# Mutations in a nanobody designed against a Bacillaceae iron-sulfur cluster biosynthesis family protein

Target sequence: MNIQITKSAFSELSNRSNTFLDNYLSLKYDIDGCGCVVSGVIHLVEVELTEIEESLVLAKSNLPNVKVVYERQYEWVYDDDMLIDYESKVNSFILKSSNQIFNPRMKFIQEG

Starting nanobody (the binder), numbered sequentially rather than by an antibody scheme: EVQLVESGGGLVQAGGSLRLSCVASGIIGDDDIMAWYRQPPGNERDWVATITERNTLYADSVKGRFTVSRDNAKNTLYLQMNSLEPEDTATYYCWDMDPDIWGQGTLVTVSS

All structures and binding outcomes below are computed predictions, not experimental measurements.

## Candidate 1

With Asp32Glu and Ile33Trp in CDR1 and Arg54Leu in CDR2, the binder ranks far worse than its parent, the starting design. No reliable complex is predicted. In the parent, Asp32 forms a salt bridge with target Lys7, Ile33 rests against target Lys7 and Phe10, and Arg54 only grazes target Asn15. The bulky tryptophan may crowd the target helix, but the three mutations cannot be judged separately.

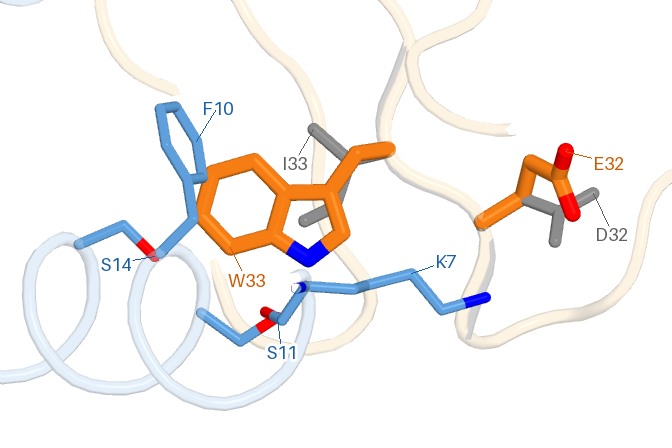
Ile33Trp and Asp32Glu overlaid on the parent's pose near target Lys7 and Phe10, with old side chains gray, new ones orange and target residues blue. The close-ups each come from a single predicted structure, whose polar contacts are dashed; the text counts only contacts that most of the models share.

## Candidate 2

The CDR2 pair Arg54Pro and Leu57Ile underperforms by a wide margin in silico, and its placement on the target is uncertain. Arg54 offers little contact to lose, whereas Leu57 lies against target Ser14 and Asn18. Proline restricts the backbone and isoleucine branches closer to it than leucine does, so either could disturb the loop's fit.

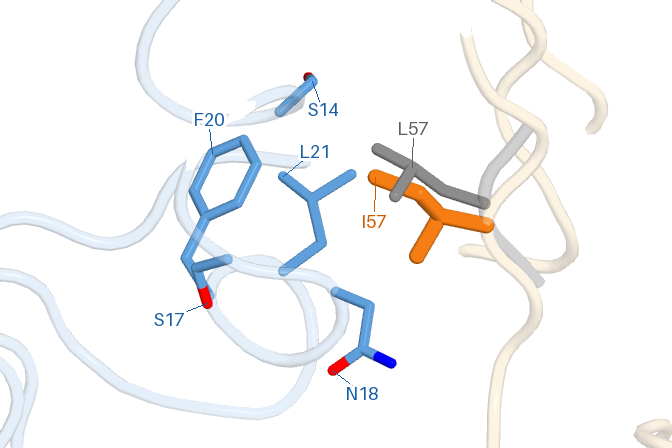
Leu57Ile beside target Ser14, Asn18, Phe20 and Leu21.

## Candidate 3

Thr52Leu, Leu57Ala and Ala59Leu, all in CDR2, rank far worse together, again without a dependable pose. Alanine removes most of the side chain that meets target Ser14 and Asn18. The new leucines add bulk where the parent only brushes the target, at Phe10 and Ser14 for Thr52 and at Asp22 for Ala59. Lost packing and crowding are both plausible causes.

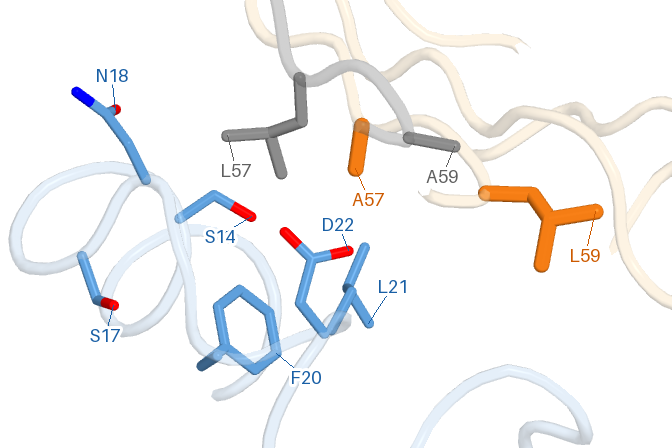
Leu57Ala and Ala59Leu near target Ser14, Asn18, Leu21 and Asp22.

## Candidate 4

Combining Arg54Ser, Asn55Val and Leu57Phe in CDR2 gives a candidate that ranks worse. Ser54 gains a hydrogen bond to target Asn15, and Phe57 extends the leucine's contacts to target Phe20 and Leu21. Valine, however, cannot make the side-chain hydrogen bond that Asn55 offers the backbone of target Ser14. Binder Tyr37 and Trp95 also lose packing with target Asn65 and Pro64, respectively. These losses may outweigh the gains.

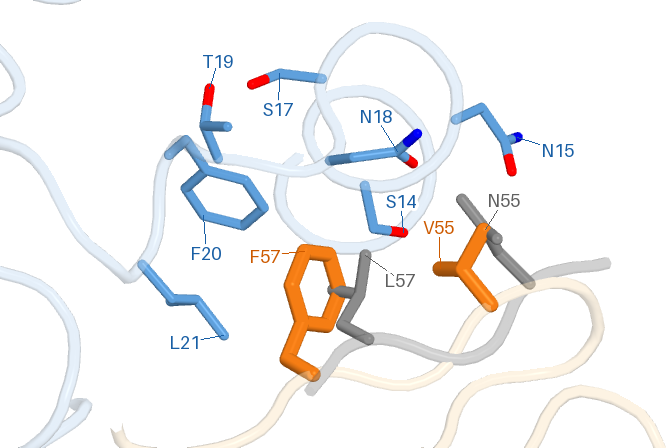
Leu57Phe and Asn55Val with target Ser14, Asn18, Phe20 and Leu21.

## Candidate 5

Arg54Lys and Leu57Phe, joined by Met97Phe in CDR3, rank about level with the parent. Lys54 is as peripheral as the arginine, and Phe57 again reaches target Phe20 and Leu21. Phe97 keeps the methionine's contacts with target Lys7, Phe10 and Leu63 and adds Thr6, while binder Lys63 forms a salt bridge with target Asp22. In a possible offset, binder Tyr37, Trp95 and Trp102 lose packing along target Pro64 and Asn65. The starting design remains the parent.

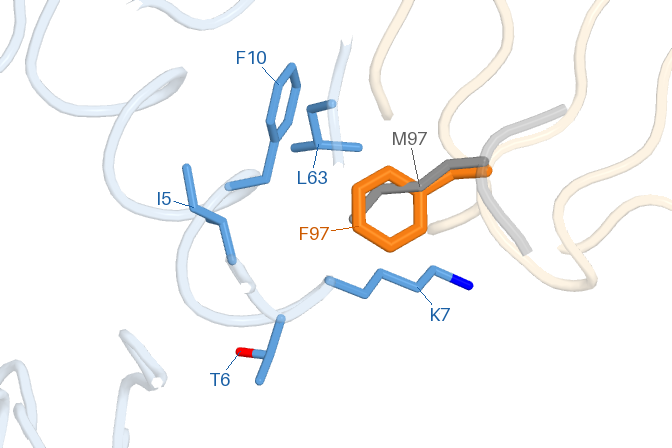
Met97Phe among target Thr6, Lys7, Phe10 and Leu63.

## Candidate 6

The CDR3 mutations Met97Phe and Asp100Ile outperform the parent in silico, and both are carried forward. Phe97 again covers target Thr6, Lys7, Phe10 and Leu63, a largely nonpolar patch that should suit an aromatic ring. Ile100 lies against target Asn62, whereas the aspartate has no lasting contact. Binder Leu57 also reaches target Phe20, and the salt bridge to target Lys7 passes from binder Asp32 to Asp98. Broader nonpolar contact is a likely explanation, though neither mutation is isolated.

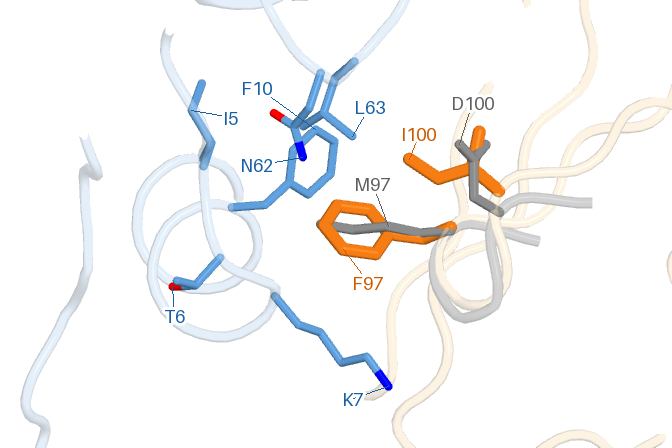
Met97Phe and Asp100Ile near target Lys7, Phe10, Asn62 and Leu63.

## Candidate 7

Adding Thr50Met, Glu53Pro and Arg54Leu in CDR2 ranks better, and this candidate becomes the parent. The longer, flexible Met50 spans target Phe10 and Leu21, where threonine reaches only Phe10. Leu54 settles against target Ser11 and Asn15, and Pro53 replaces a glutamate that has no stable contact, itself just skimming Ser11. The gain may come from fuller coverage of this helix face.

Elsewhere, binder Asp31 gains a backbone hydrogen bond with target Lys7, Asp32 takes back the salt bridge from Asp98, and Asp46 hydrogen-bonds to target Asn65. Binder Tyr37 and Leu57 lose packing with target Asn65 and Phe20, respectively. Arg54Leu also appears in candidate 1, which suggests that the CDR1 mutations cause the trouble there.

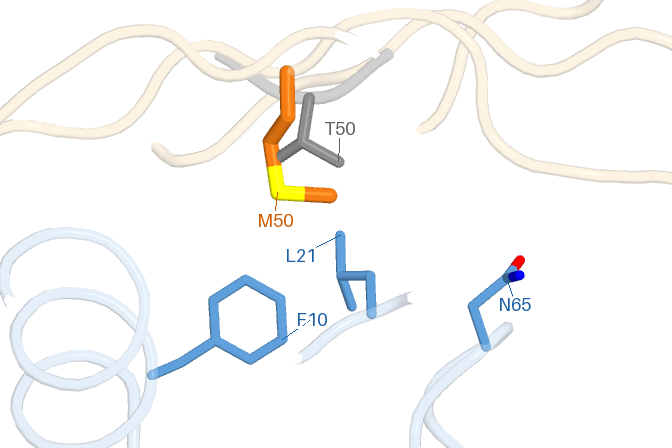
Thr50Met with target Phe10, Leu21 and Asn65.

## Candidate 8

On its own, the CDR2 mutation Asn55His ranks far worse. The parent's Asn55 sits against target Ser14 and hydrogen-bonds to both its backbone and its side chain. Histidine keeps only the backbone bond and leans toward target Asn15. Binder Ile33 gains contact with target Ser11, but Leu54 loses it, and Asp31 loses its bond to target Lys7. The ring seems to fit around the serine less well than the compact amide.

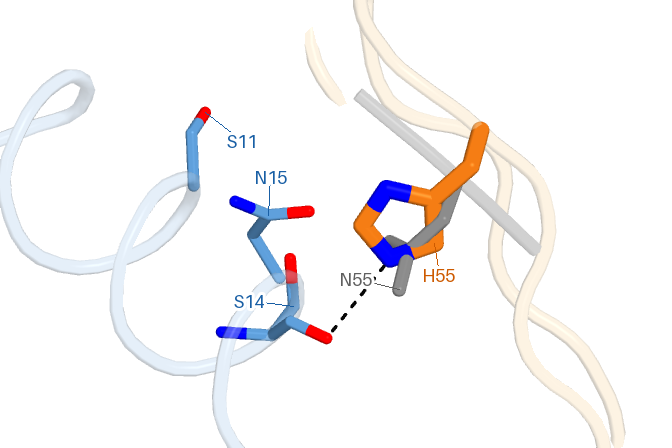
Asn55His beside target Ser11, Ser14 and Asn15.

## Candidate 9

Leu54Lys in CDR2 with the reversion Ile100Asp in CDR3 underperforms heavily in silico. Lys54 gives up target Ser11 and only grazes Asn15, while Asp100 largely abandons the isoleucine's contacts with target Asn62 and Leu63. Binder Asn55 also loses a hydrogen bond to target Ser14, although Tyr37 regains packing with target Asn65. Both mutations put a charge in place of a nonpolar contact, probably favoring solvent over the interface.

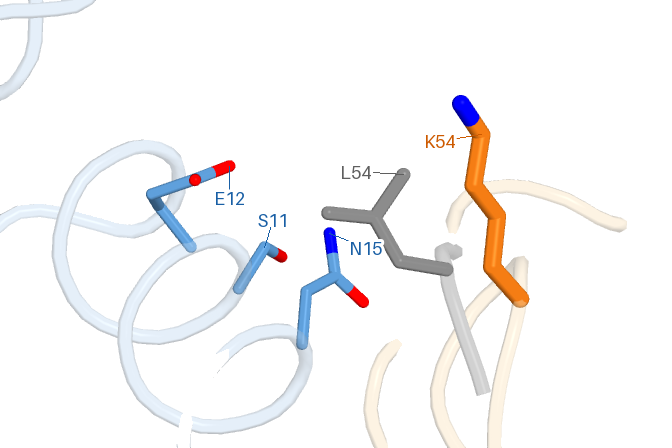
Leu54Lys near target Ser11, Glu12 and Asn15.

## Candidate 10

A far worse ranking follows Leu54Ser in CDR2 and Trp95Asp in CDR3, with no well-defined binding mode. Serine is probably too short to reproduce the leucine's packing with target Ser11 and Asn15. Aspartate puts a small charged group where the indole covers target Leu63 and Pro64, a poor match for those nonpolar side chains. Either change could contribute.

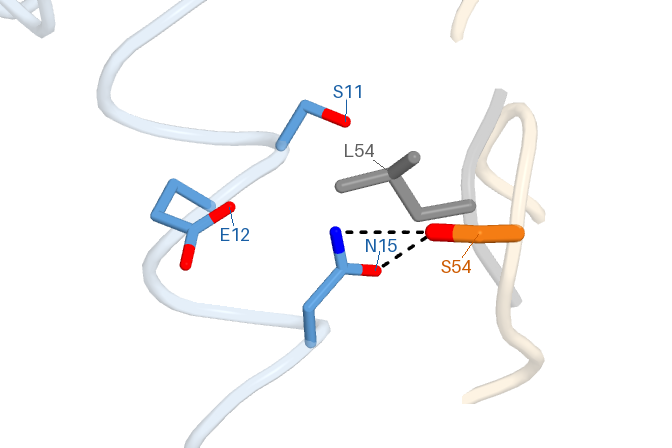
Leu54Ser near target Ser11, Glu12 and Asn15.

## Candidate 11

The single CDR2 mutation Thr52Asp ranks far below the parent. Thr52 hydrogen-bonds to target Ser14, whereas aspartate makes only glancing contact with Ser11 and Ser14. Binder Asp31 and Asp32 lose their bonds to target Lys7, which pairs with Asp98 instead, and Leu54 leaves target Ser11. A small neutral hydroxyl appears to suit this site better than a carboxylate, which is costly to shield from water.

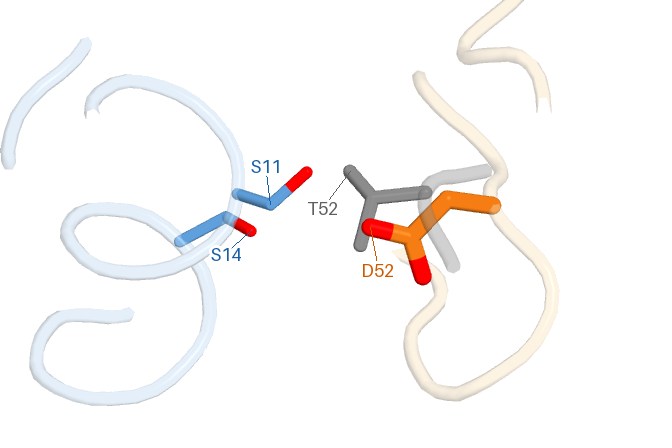
Thr52Asp facing target Ser11 and Ser14.

## Candidate 12

Asp31Glu in CDR1 and Met50Trp in CDR2 together underperform in silico. Glu31 loses the backbone hydrogen bond with target Lys7, and Trp50 reaches the same target residues as methionine, Phe10 and Leu21. Binder Tyr37 gains contacts with target Asn65 and Thr52 with target Phe10, but Ile100 loses target Leu63. The larger ring may shift the interface without extending its own reach, though the glutamate could equally be responsible.

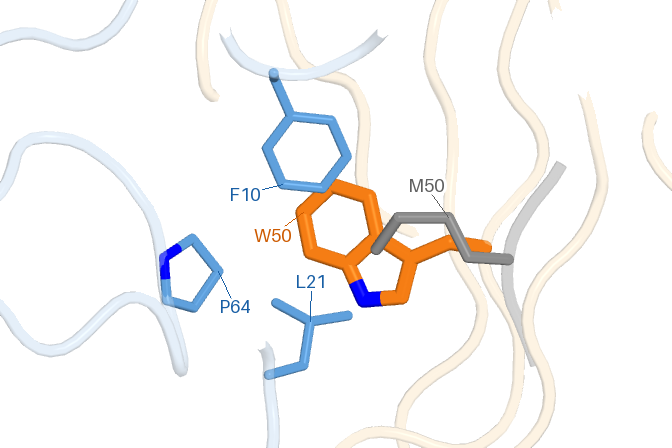
Met50Trp near target Phe10, Leu21 and Pro64.

## Candidate 13

Thr56Ile, alone in CDR2, ranks better and is retained in the new parent. Neither side chain makes sustained contact with the target, so direct contacts do not explain the gain. Nearby, binder Thr52 now nestles against target Ser14, and Asn55 trades its bond to the Ser14 side chain for one to target Asn18. The effect may be indirect, through the shape of the loop.

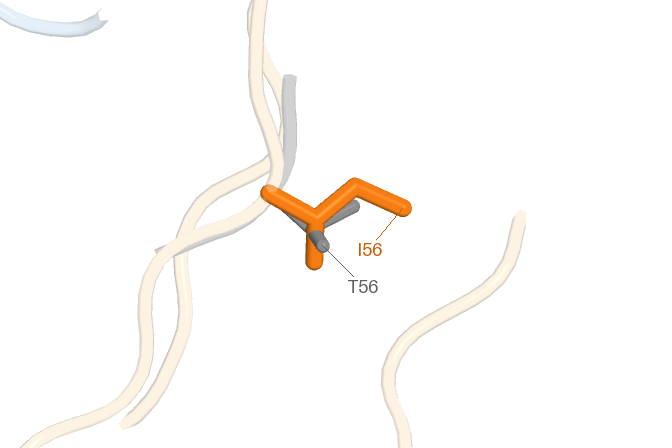
Thr56Ile, with no target residue near enough to be drawn.

## Candidate 14

With Trp95Ile in CDR3 as its only mutation, the binder underperforms sharply in silico. Tryptophan covers target Leu63 and Pro64, while isoleucine scarcely reaches Pro64. Binder Phe97 picks up Pro64 but loses target Thr6 and Lys7, and Ile100 loses target Asn62. Hydrophobicity alone seems insufficient here: the broad indole probably fills space and keeps the rest of CDR3 in position.

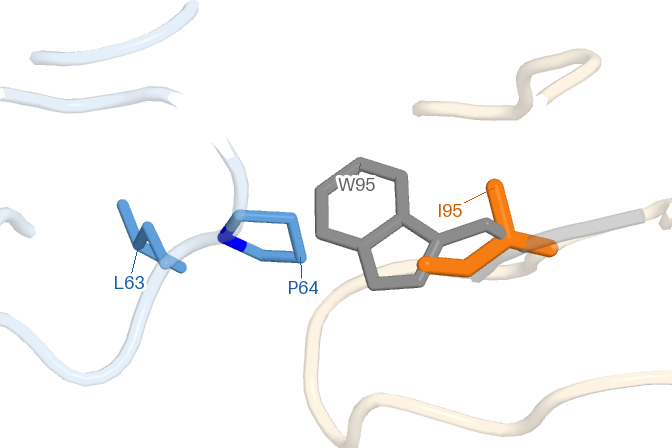
Trp95Ile opposite target Leu63 and Pro64.

## Candidate 15

Pairing Leu54Lys with Leu57Phe in CDR2 ranks far worse. Lys54 keeps target Asn15 but loses Ser11. Phe57 once more adds target Phe20 and Leu21, and binder Lys63 pairs with target Asp22. However, binder framework residues Tyr37, Asp46 and Trp47 lose hydrogen bonds to target Pro64, Asn65 and Asp22, respectively. Every Phe57 candidate loses some contact around target Pro64 and Asn65, hinting that the ring displaces the binder. Unlike in candidate 5, the lysine here also replaces a well-packed leucine.

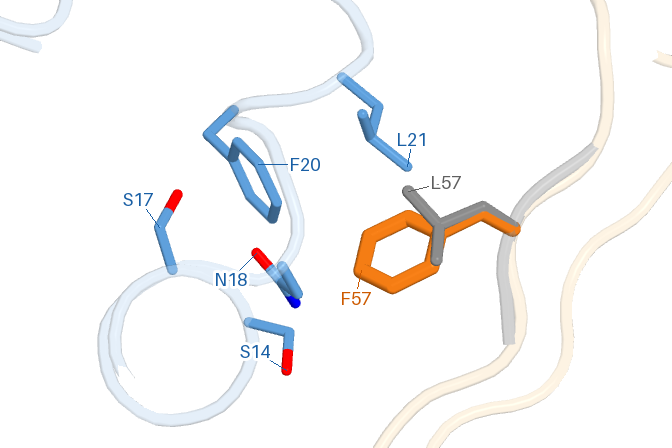
Leu57Phe near target Ser14, Asn18, Phe20 and Leu21, with the parent overlaid on the new pose.

## Candidate 16

The CDR3 mutations Trp95His and Phe97Trp leave the binder ranked far worse. His95 no longer engages the target, and Trp97 keeps target Lys7, Phe10 and Leu63 but misses Thr6. Binder Tyr37 loses its hold on target Pro64 and Asp32 its salt bridge to target Lys7, although Thr52 gains target Phe10. Given candidate 14, shrinking residue 95 is a likely cause, and enlarging residue 97 does not compensate.

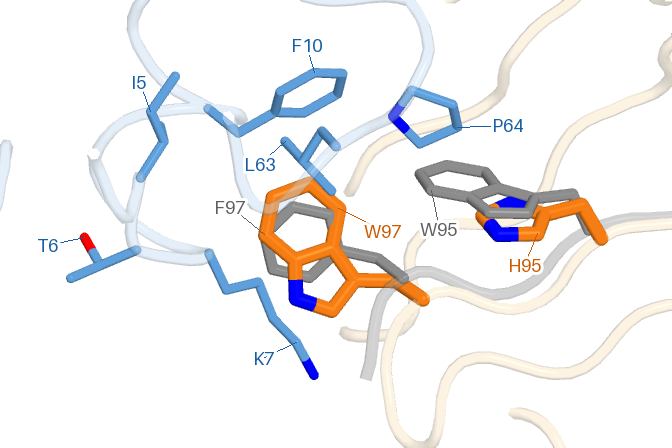
Phe97Trp and Trp95His with target Lys7, Phe10, Leu63 and Pro64.

## Candidate 17

Met50Leu, Thr52Ser and Leu57Trp in CDR2 underperform markedly in silico. Leu50 preserves contact with target Phe10 and Leu21, but Ser52 loses the threonine's hydrogen bond and packing with target Ser14. Trp57 keeps Ser14, reaches Leu21 and hydrogen-bonds to the backbone of target Asn18. Meanwhile, binder Ile33 loses target Lys7, and Tyr37 and Asp46 lose their bonds to target Pro64 and Asn65. As with phenylalanine, a large residue 57 may gain locally at a cost elsewhere, though Ser52 could also be responsible.

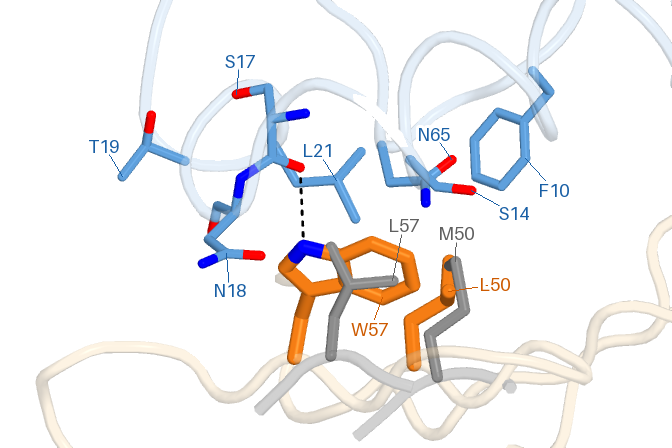
Leu57Trp and Met50Leu near target Phe10, Ser14, Asn18 and Leu21.

## Candidate 18

Leu54Ile and Leu57Glu in CDR2, with Phe97Trp in CDR3, rank far worse, and the predicted complex is unreliable. The mutations alter the branching beside target Ser11 and Asn15, introduce a charge beside target Ser14 and Asn18, and enlarge the ring next to target Phe10 and Leu63. Their separate effects cannot be resolved.

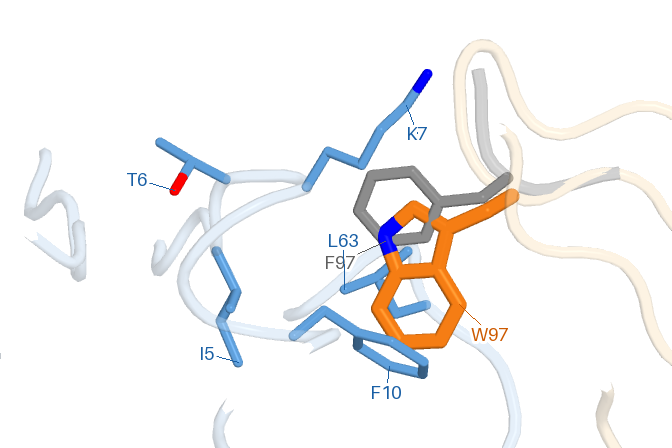
Phe97Trp overlaid on the parent's pose near target Thr6, Lys7, Phe10 and Leu63.

## Final design and target preferences

Candidate 13 is the best design overall. It carries Thr50Met, Glu53Pro, Arg54Leu, Thr56Ile, Met97Phe and Asp100Ile, ranks far better than the start, and has a confidently predicted interface.

Final sequence: EVQLVESGGGLVQAGGSLRLSCVASGIIGDDDIMAWYRQPPGNERDWVAMITPLNILYADSVKGRFTVSRDNAKNTLYLQMNSLEPEDTATYYCWDFDPIIWGQGTLVTVSS

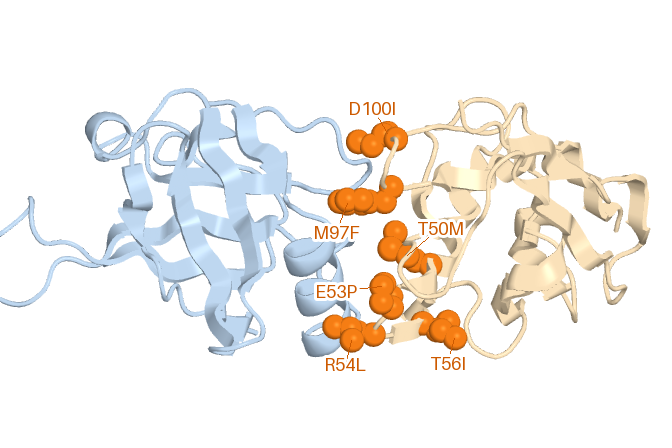
The final complex, with the target pale blue, the binder pale orange and side chains that differ from the start as orange spheres.

The predictions favor nonpolar coverage of target Phe10, Leu21, Leu63 and Pro64. In the binder, this comes from a broad Trp95, an aromatic Phe97, a flexible Met50, and aliphatic Ile33 and Ile100. Along the target helix and the loop after it, the preferred design places Leu54 against Ser11 and Asn15, and Leu57 against Ser14 and Asn18. Isoleucine is favored over threonine at binder position 56 despite having no direct contact.

The favored polar contacts are compact, with neutral binder Thr52 and Asn55 hydrogen-bonding around target Ser14, and Asp31 and Asp32 engaging target Lys7. Framework residues Tyr37, Asp46, Trp47 and Trp102 complete the interface at target Leu21, Asp22, Pro64 and Asn65.

Single mutations argue most clearly against a smaller residue at binder position 95, aspartate at 52 and histidine at 55. Combined mutations suggest, less firmly, avoiding charges at 54, 57 and 100 and large rings at 33, 50 and 57. Added contacts tend to improve predicted binding only when the rest of the interface stays largely in place.